# Fitting a nanobody to a CST complex subunit

A loop glutamate, met by a tyrosine, a phenylalanine and two arginines of the starting nanobody, marks this site on the target, a subunit of the telomere-capping CST complex from Chloropicon roscoffensis. Nothing here rests on measurement: every structure and outcome is predicted.

Target sequence: MSIKHGEPRSVREVVCARSEDEVAQVGTRACALGDSVRIVGRLKTVLSVESVVLEDEGSEVEVDVSLSNPCRFKQGRQYQFIGELEDRRNSLGGGGAADATPILVARIARDVTGLDMALYRAGLKAQERCLREIEERSSGGR

Starting nanobody: QVQLVESGGGLVQAEGSLRLSCLVSGDTISRYVAGWYRQAPGKQREFVARINPEGETVYADSVRGRFTISKDNSKKTLYLQMGSLQPEDTAVYYCRLLQYRTYWGQGTQVTVSS

Co-folded model of the target and the binder:
Amino acid sequence: MSIKHGEPRSVREVVCARSEDEVAQVGTRACALGDSVRIVGRLKTVLSVESVVLEDEGSEVEVDVSLSNPCRFKQGRQYQFIGELEDRRNSLGGGGAADATPILVARIARDVTGLDMALYRAGLKAQERCLREIEERSSGGR
Amino acid sequence: QVQLVESGGGLVQAEGSLRLSCLVSGDTISRYVAGWYRQAPGKQREFVARINPEGETVYADSVRGRFTISKDNSKKTLYLQMGSLQPEDTAVYYCRLLQYRTYWGQGTQVTVSS
């Protein structure tokens, strides 16, 4: 068993996660189901002892918090979650919704209330820009 | 390949007791969060109980005090002891293992007659 750091991603990116086959065909930096990611946002709703909704910039993702103590989570606070993306439709008996909806299975949860979200988001965009330029040099002709 | 097989379901009278088992093959269970869920006809699947690697337990309010989750790591088996059963506990019961991925069993029927 290996423990992964989780790639920093926005809530919007993880909501748009795709199967590994789809990502391989597109050849982009899109999130894939099975990826280890790290996200930060505001806890919008505690759905149950098992899951919460994390929101940032109008995008929302459900986070399975079964690996954490359920008493830790408070609506309105900011959290960082690190974990793996799963297909929410993947349940006994099949028959999910028509739309695949990713869920983040959180291994690590940290209260980061007070984090400067504007600076955090700027950092994500700067990192994404840098990684995209590196990939274009590697895969593009010169 | 991880497989989960539930057993121990059946028909029981109200106020009765039943013990469910979930046998895991293909991996050890010691590092998983393991849990029980149930789905009654026409309802969504709901959480019943879970136990983490450290042995800490969490229960749904509707079963706290009546149900006990436990596990035996050497036998790779998760248990749910159900007491004081009521007709409202009638459902298909599923076991779940969670670490990096989620695994589900096929379910076992519990029917509580009034």

Numbering runs sequentially along each chain, without an antibody scheme. The glutamate is target E50, and its binder partners are Y37, F47, R50 and R96. The binder's third variable loop, CDR3, also reaches target D64, L67, E86 and R107. Each candidate is made from the template, meaning the best design so far.

## CDR3 and the target's strands

Is there any binding benefit from V58→I, R101→N and T102→L?

Result: None. They are a large predicted liability, and no reliable pose emerges. In the template, V58 rests against target V49 and P70, while T102 hydrogen-bonds to target E86. Leucine lacks threonine's hydroxyl, a plausible but unisolated cause.

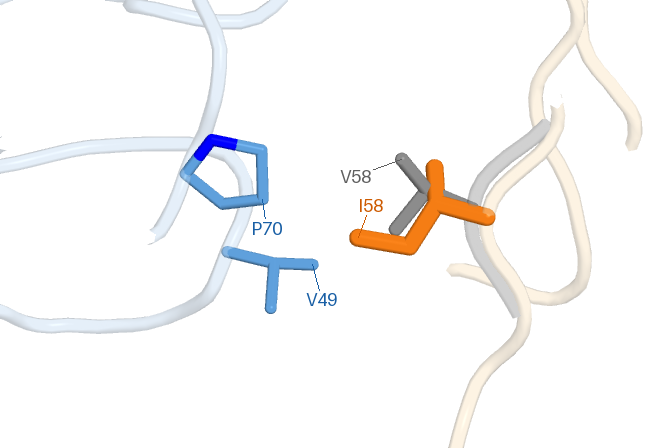
V58→I overlaid on the template's pose, with the old side chain gray, the new one orange, and target V49 and P70 blue. These views use one predicted model apiece and draw its polar contacts as dashes; only those that persist from model to model count as bonds in the text.

Would R96→Y and L98→W disrupt binding to the target?

Result: Yes, predicted binding is severely disrupted, leaving the binder's placement uncertain. Binder R96 forms salt bridges with target E50 and D64, which tyrosine cannot replace. Tryptophan may also crowd the space L98 occupies beside target L67 and V105.

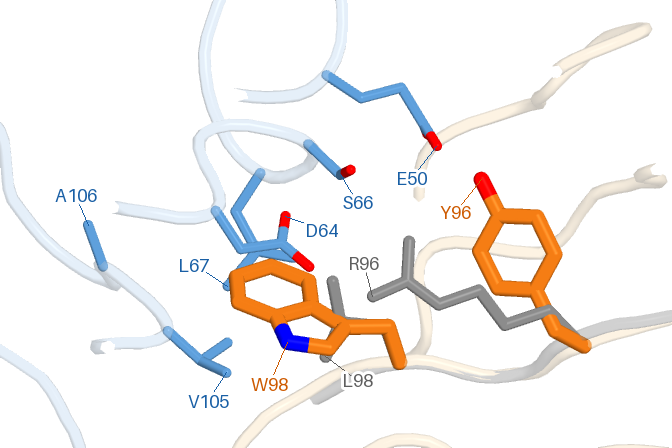
R96→Y and L98→W overlaid on the template's pose, near target E50, D64, L67 and V105.

What happens to binding when the binder carries R96→D and Y100→N?

Result: Predicted binding deteriorates sharply, with no dependable pose. Aspartate would bring a negative charge toward target E50 and D64, probably turning attraction into repulsion. Asparagine also removes the ring lying against target M1 and R107.

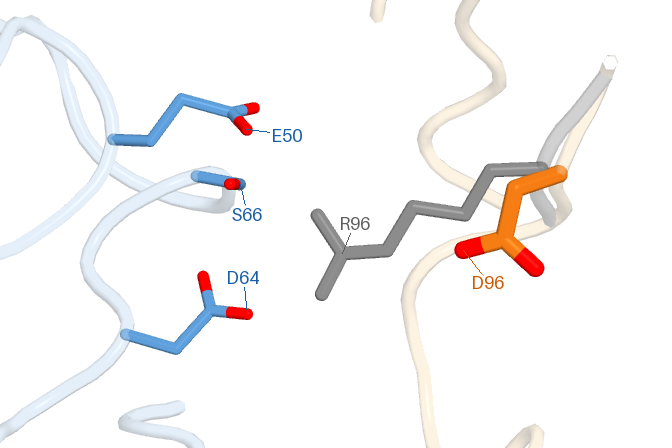
R96→D overlaid on the template's pose, near target E50, D64 and S66.

Does the candidate with L98→V and Y100→F outperform the template at binding?

Result: Yes, it is predicted to outperform, and it becomes the template. Binder V98 stays against target L67 but eases away from V105. Binder F100 keeps contact with target M1 and R107 and adds I3. A less polar ring may suit that isoleucine, though either edit could be responsible.

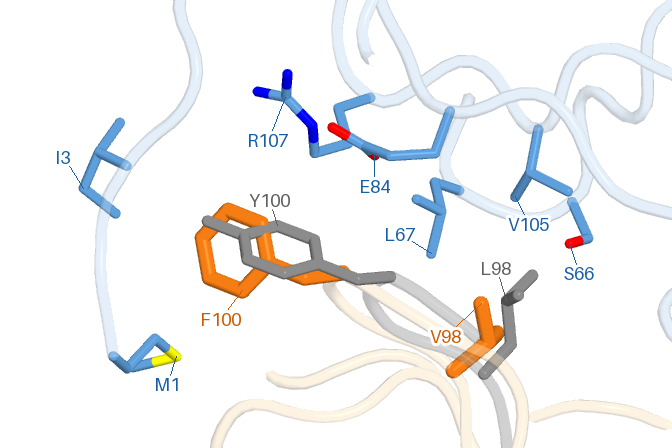
L98→V and Y100→F with target M1, I3, L67, V105 and R107.

Should the candidate with Q99→H and R101→Y bind worse than the template?

Result: Yes, it is expected to bind worse. Both positions only graze the target before and after, so the new rings gain little. Binder R96 loses its hydrogen bond to target S66, perhaps reflecting a shift in CDR3.

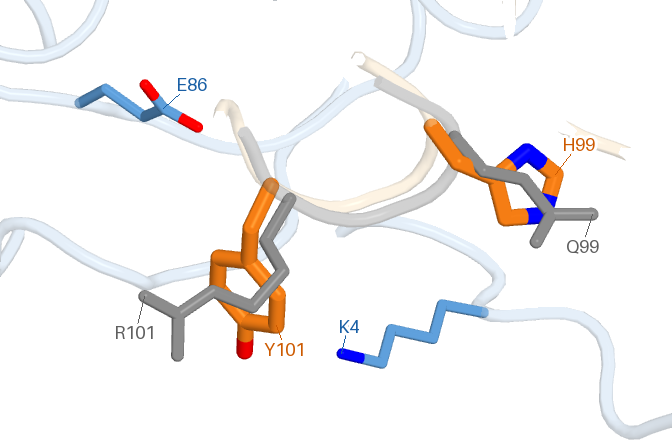
Q99→H and R101→Y with target K4 and E86.

## The CDRs along the target's S66–P70 loop

Would V33→S, R50→H and E56→Y make a stronger or weaker binder?

Result: Stronger, by prediction, and this becomes the template. Binder S33 keeps valine's contact with target L67 and adds a hydrogen bond to the S66 backbone. Binder H50 trades arginine's salt bridge with target E50 for a hydrogen bond, and gives up bonds to the target backbone. Binder Y56 lies against target N69 and P70, where glutamate only brushes N69.

Elsewhere, binder N52 gains hydrogen bonds to target S68 and N69, and binder R45 to target G93, while binder R96 loses its bond to target S66. Together the edits seem to improve the fit along this loop.

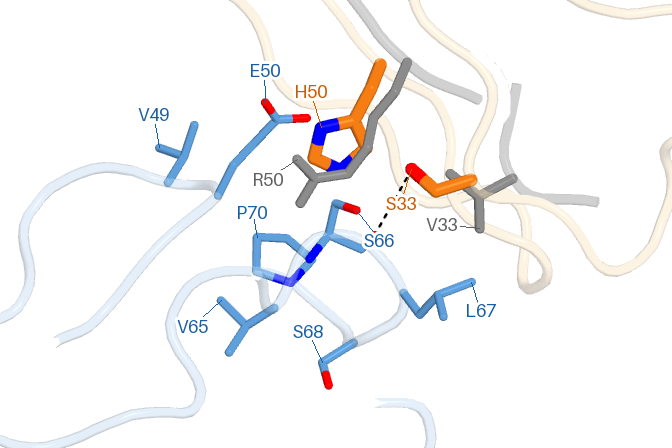
V33→S and R50→H with target V49, E50, S66, L67 and S68.

Does any binding benefit come from Y56→Q, Q99→H and R101→Y?

Result: None. The predicted cost is large, and the binder finds no clear position. Glutamine removes the ring covering target N69 and P70, and the other two edits have already fared worse as a pair, so both changes may contribute.

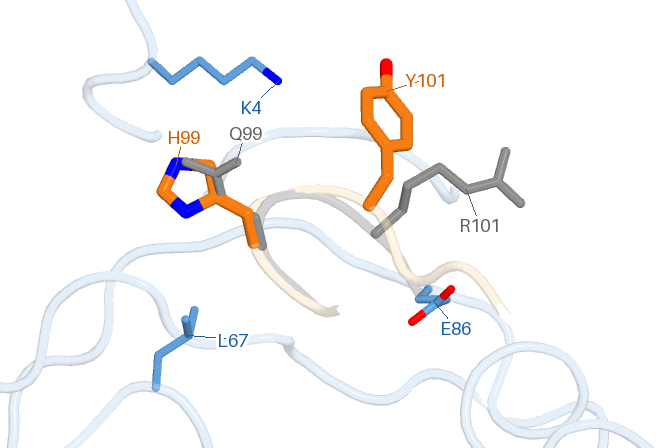
Q99→H and R101→Y overlaid on the template's pose, near target K4, L67 and E86.

Would Y32→W and Q99→Y disrupt binding?

Result: Yes, modelled binding suffers. Either ring at binder position 32 merely skims target L67, and Y99 loses glutamine's faint contacts. Framework F47 also comes away from target V49 and E50, suggesting that peripheral bulk changes how the binder sits.

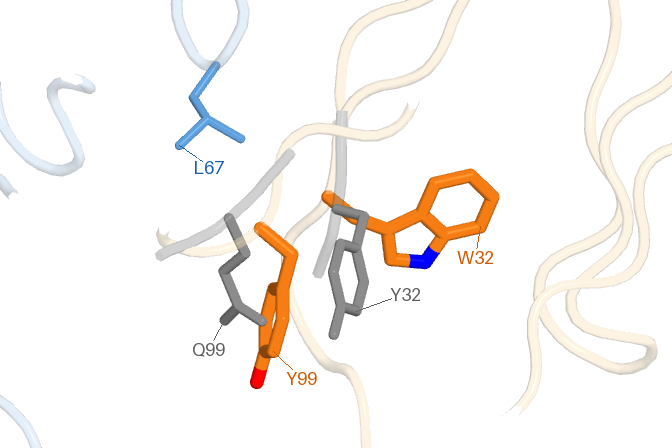
Y32→W and Q99→Y with target L67.

How does binding respond to Y56→S, V98→A and F100→R?

Result: It is predicted to deteriorate greatly, and the pose is unresolved. The binder loses the rings that meet target N69, P70 and R107. The new arginine may also be repelled by target R107.

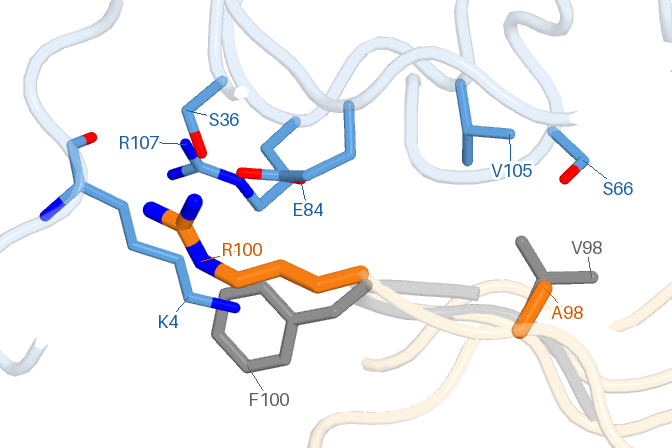
V98→A and F100→R overlaid on the template's pose, near target K4, E84, V105 and R107.

Does the candidate with S33→V, V98→L and F100→Y outperform the template?

Result: No, it underperforms badly in prediction, without a trustworthy pose. Valine cannot make serine's hydrogen bond to target S66. Yet all three edits restore starting residues, so their effect apparently depends on the company of binder H50 and Y56.

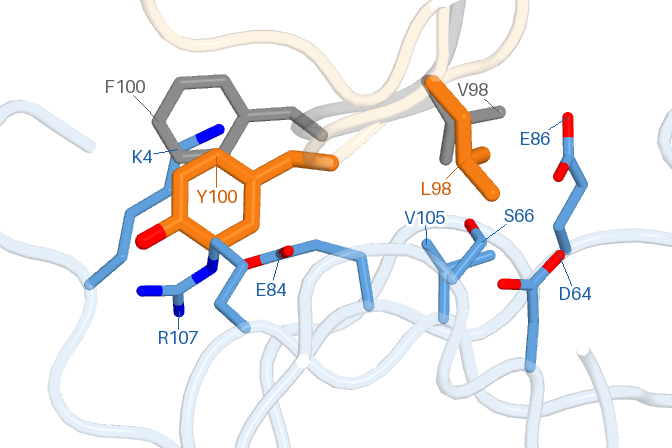
V98→L and F100→Y overlaid on the template's pose, near target D64, E84, V105 and R107.

## CDR3 and the rim of the site

Should we expect Y32→D and V98→I to leave binding worse than the template's?

Result: Yes, far worse by prediction, with the placement in doubt. The template's Y32 and V98 touch the target only lightly, around L67, so the contacts do not explain the loss.

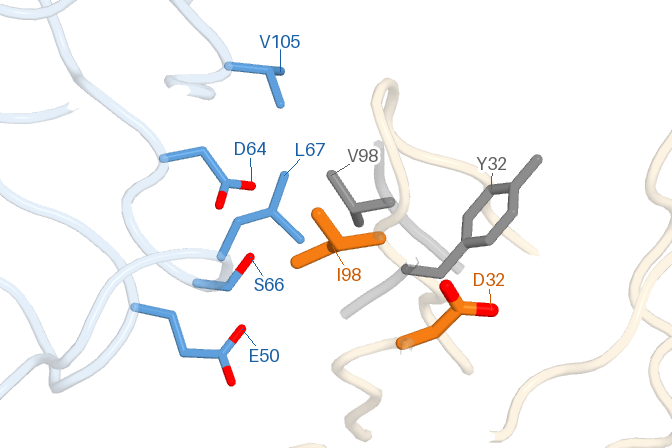
Y32→D and V98→I with target D64, S66, L67 and V105.

With Y32→N, F100→Q and R101→H, is the binder stronger or weaker?

Result: Much weaker, as computed, and no convincing complex forms. Of the replaced residues, only F100 has a substantial contact, against target R107. Aromatic faces pair well with arginine, so losing this ring is a reasonable suspect.

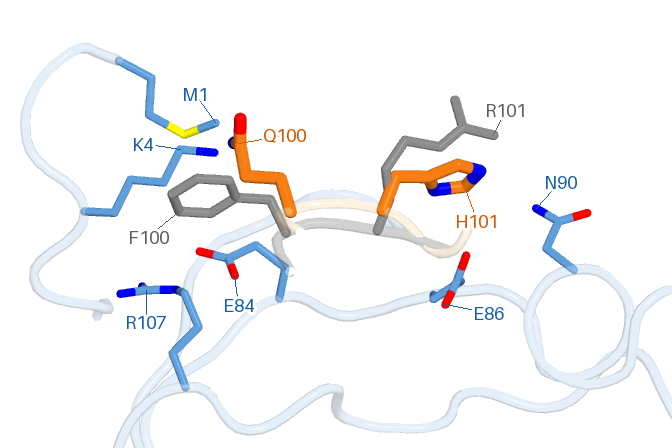
F100→Q and R101→H overlaid on the template's pose, near target K4, E84, E86 and R107.

Do R31→I, E54→L and R101→K bring any binding benefit?

Result: None. They are a heavy predicted liability and leave the pose unsettled. Binder R31 and R101 hardly reach the target, but binder E54 hydrogen-bonds to target N69. Leucine cannot, which may explain part of the drop.

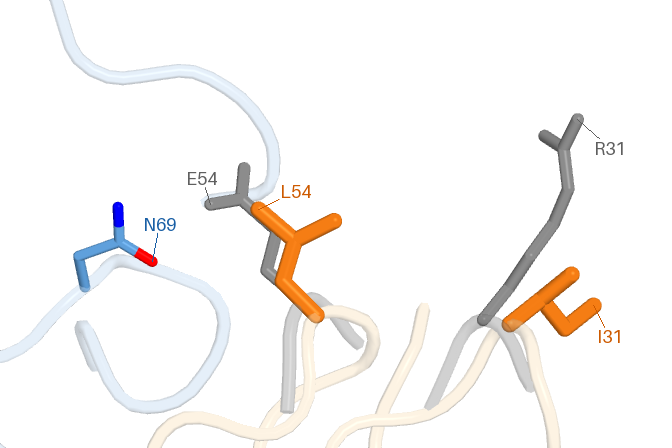
R31→I and E54→L overlaid on the template's pose, near target N69.

Would F100→I and R101→Y disrupt binding?

Result: Yes, severe disruption is predicted, with no reliable placement. Isoleucine is hydrophobic but offers target R107 no flat face. Binder Y101 also appears in two earlier losing candidates, so the blame cannot be assigned.

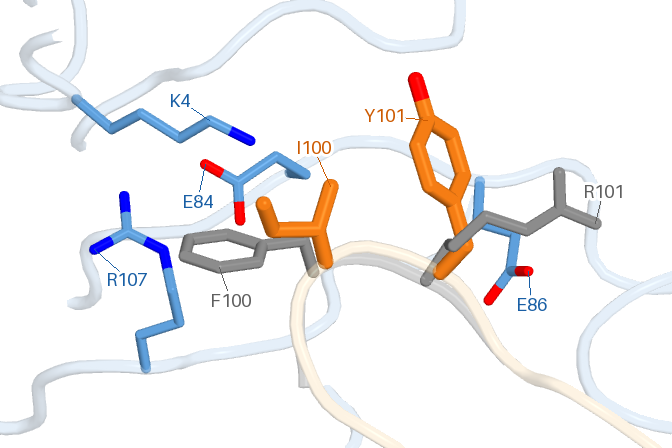
F100→I and R101→Y overlaid on the template's pose, near target K4, E84, E86 and R107.

What happens to binding with V98→L and F100→Y?

Result: Computed binding deteriorates steeply, and the pose is doubtful. These starting residues fare poorly even with binder S33 retained. Leucine may crowd target S66, L67 and V105, which valine just brushes, but the tyrosine's share is not separated.

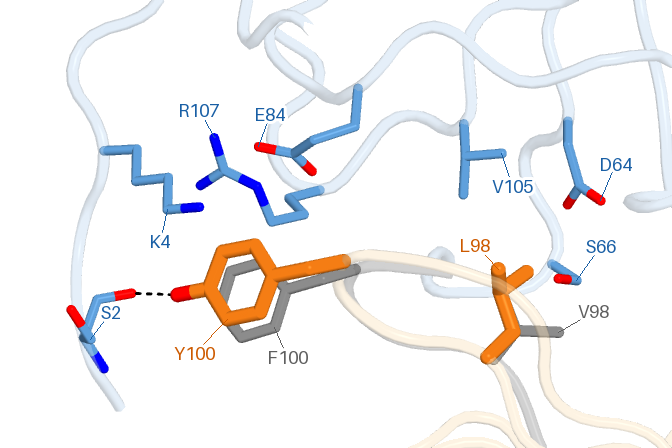
V98→L and F100→Y with target K4, D64, S66, V105 and R107.

Does the candidate with V98→K, Q99→H and F100→Y outperform the template?

Result: Yes, it outperforms in prediction and is carried forward. Where valine makes only glancing contacts, binder K98 forms salt bridges with target D64 and E86, hydrogen-bonds to S91 and lies along V105. Binder H99 settles against target L67 and R107, closer than glutamine, and binder Y100 adds target K4 and E84 to the ring's contact with R107.

Meanwhile, binder R96 releases target D64 and S91, and binder E54 loses its bond to target N69. Lysine seems to take over an acidic patch, although no edit is tested alone. H99 and Y100 both occur in losing candidates, so their value may depend on their neighbours.

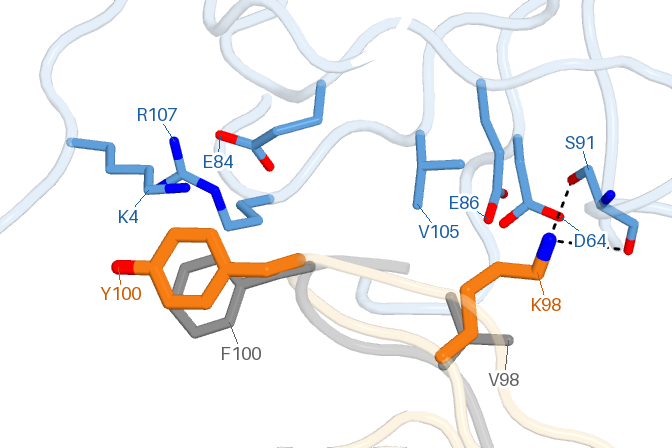
V98→K and F100→Y with target K4, D64, E84, E86, S91 and R107.

## The whole interface

The best design carries V33→S, R50→H, E56→Y, L98→K and Q99→H, with position 100 back at tyrosine. It has a confidently modelled interface and is predicted to bind far better than the start.

Final sequence: QVQLVESGGGLVQAEGSLRLSCLVSGDTISRYSAGWYRQAPGKQREFVAHINPEGYTVYADSVRGRFTISKDNSKKTLYLQMGSLQPEDTAVYYCRLKHYRTYWGQGTQVTVSS

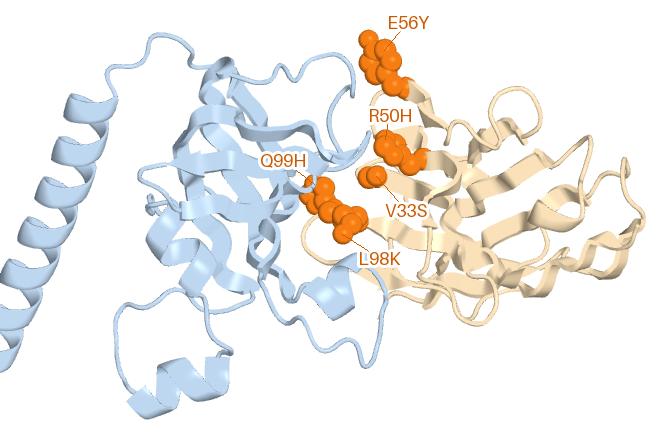
The final complex, with the target pale blue, the binder pale orange and side chains that differ from the start as orange spheres.

The predictions favor surrounding target E50 with binder Y37, F47, H50 and a positive R96. Along the target's S66–P70 loop, they favor a small hydrogen-bonding residue at binder position 33 together with a ring at 56. In CDR3, the favored combination is lysine at 98 for target D64 and E86, histidine at 99 and an aromatic residue at 100 for target R107, and threonine at 102 for target E86. Framework R45 and W104 meet the target's N90–G93 stretch, though neither is varied.

The predictions disfavor candidates that remove the binder's positive charge at 96, strip the ring from 56 or 100, or alter lightly engaged Y32 and R101. Because every candidate combines edits, these preferences are firmer for the combinations than for any single residue.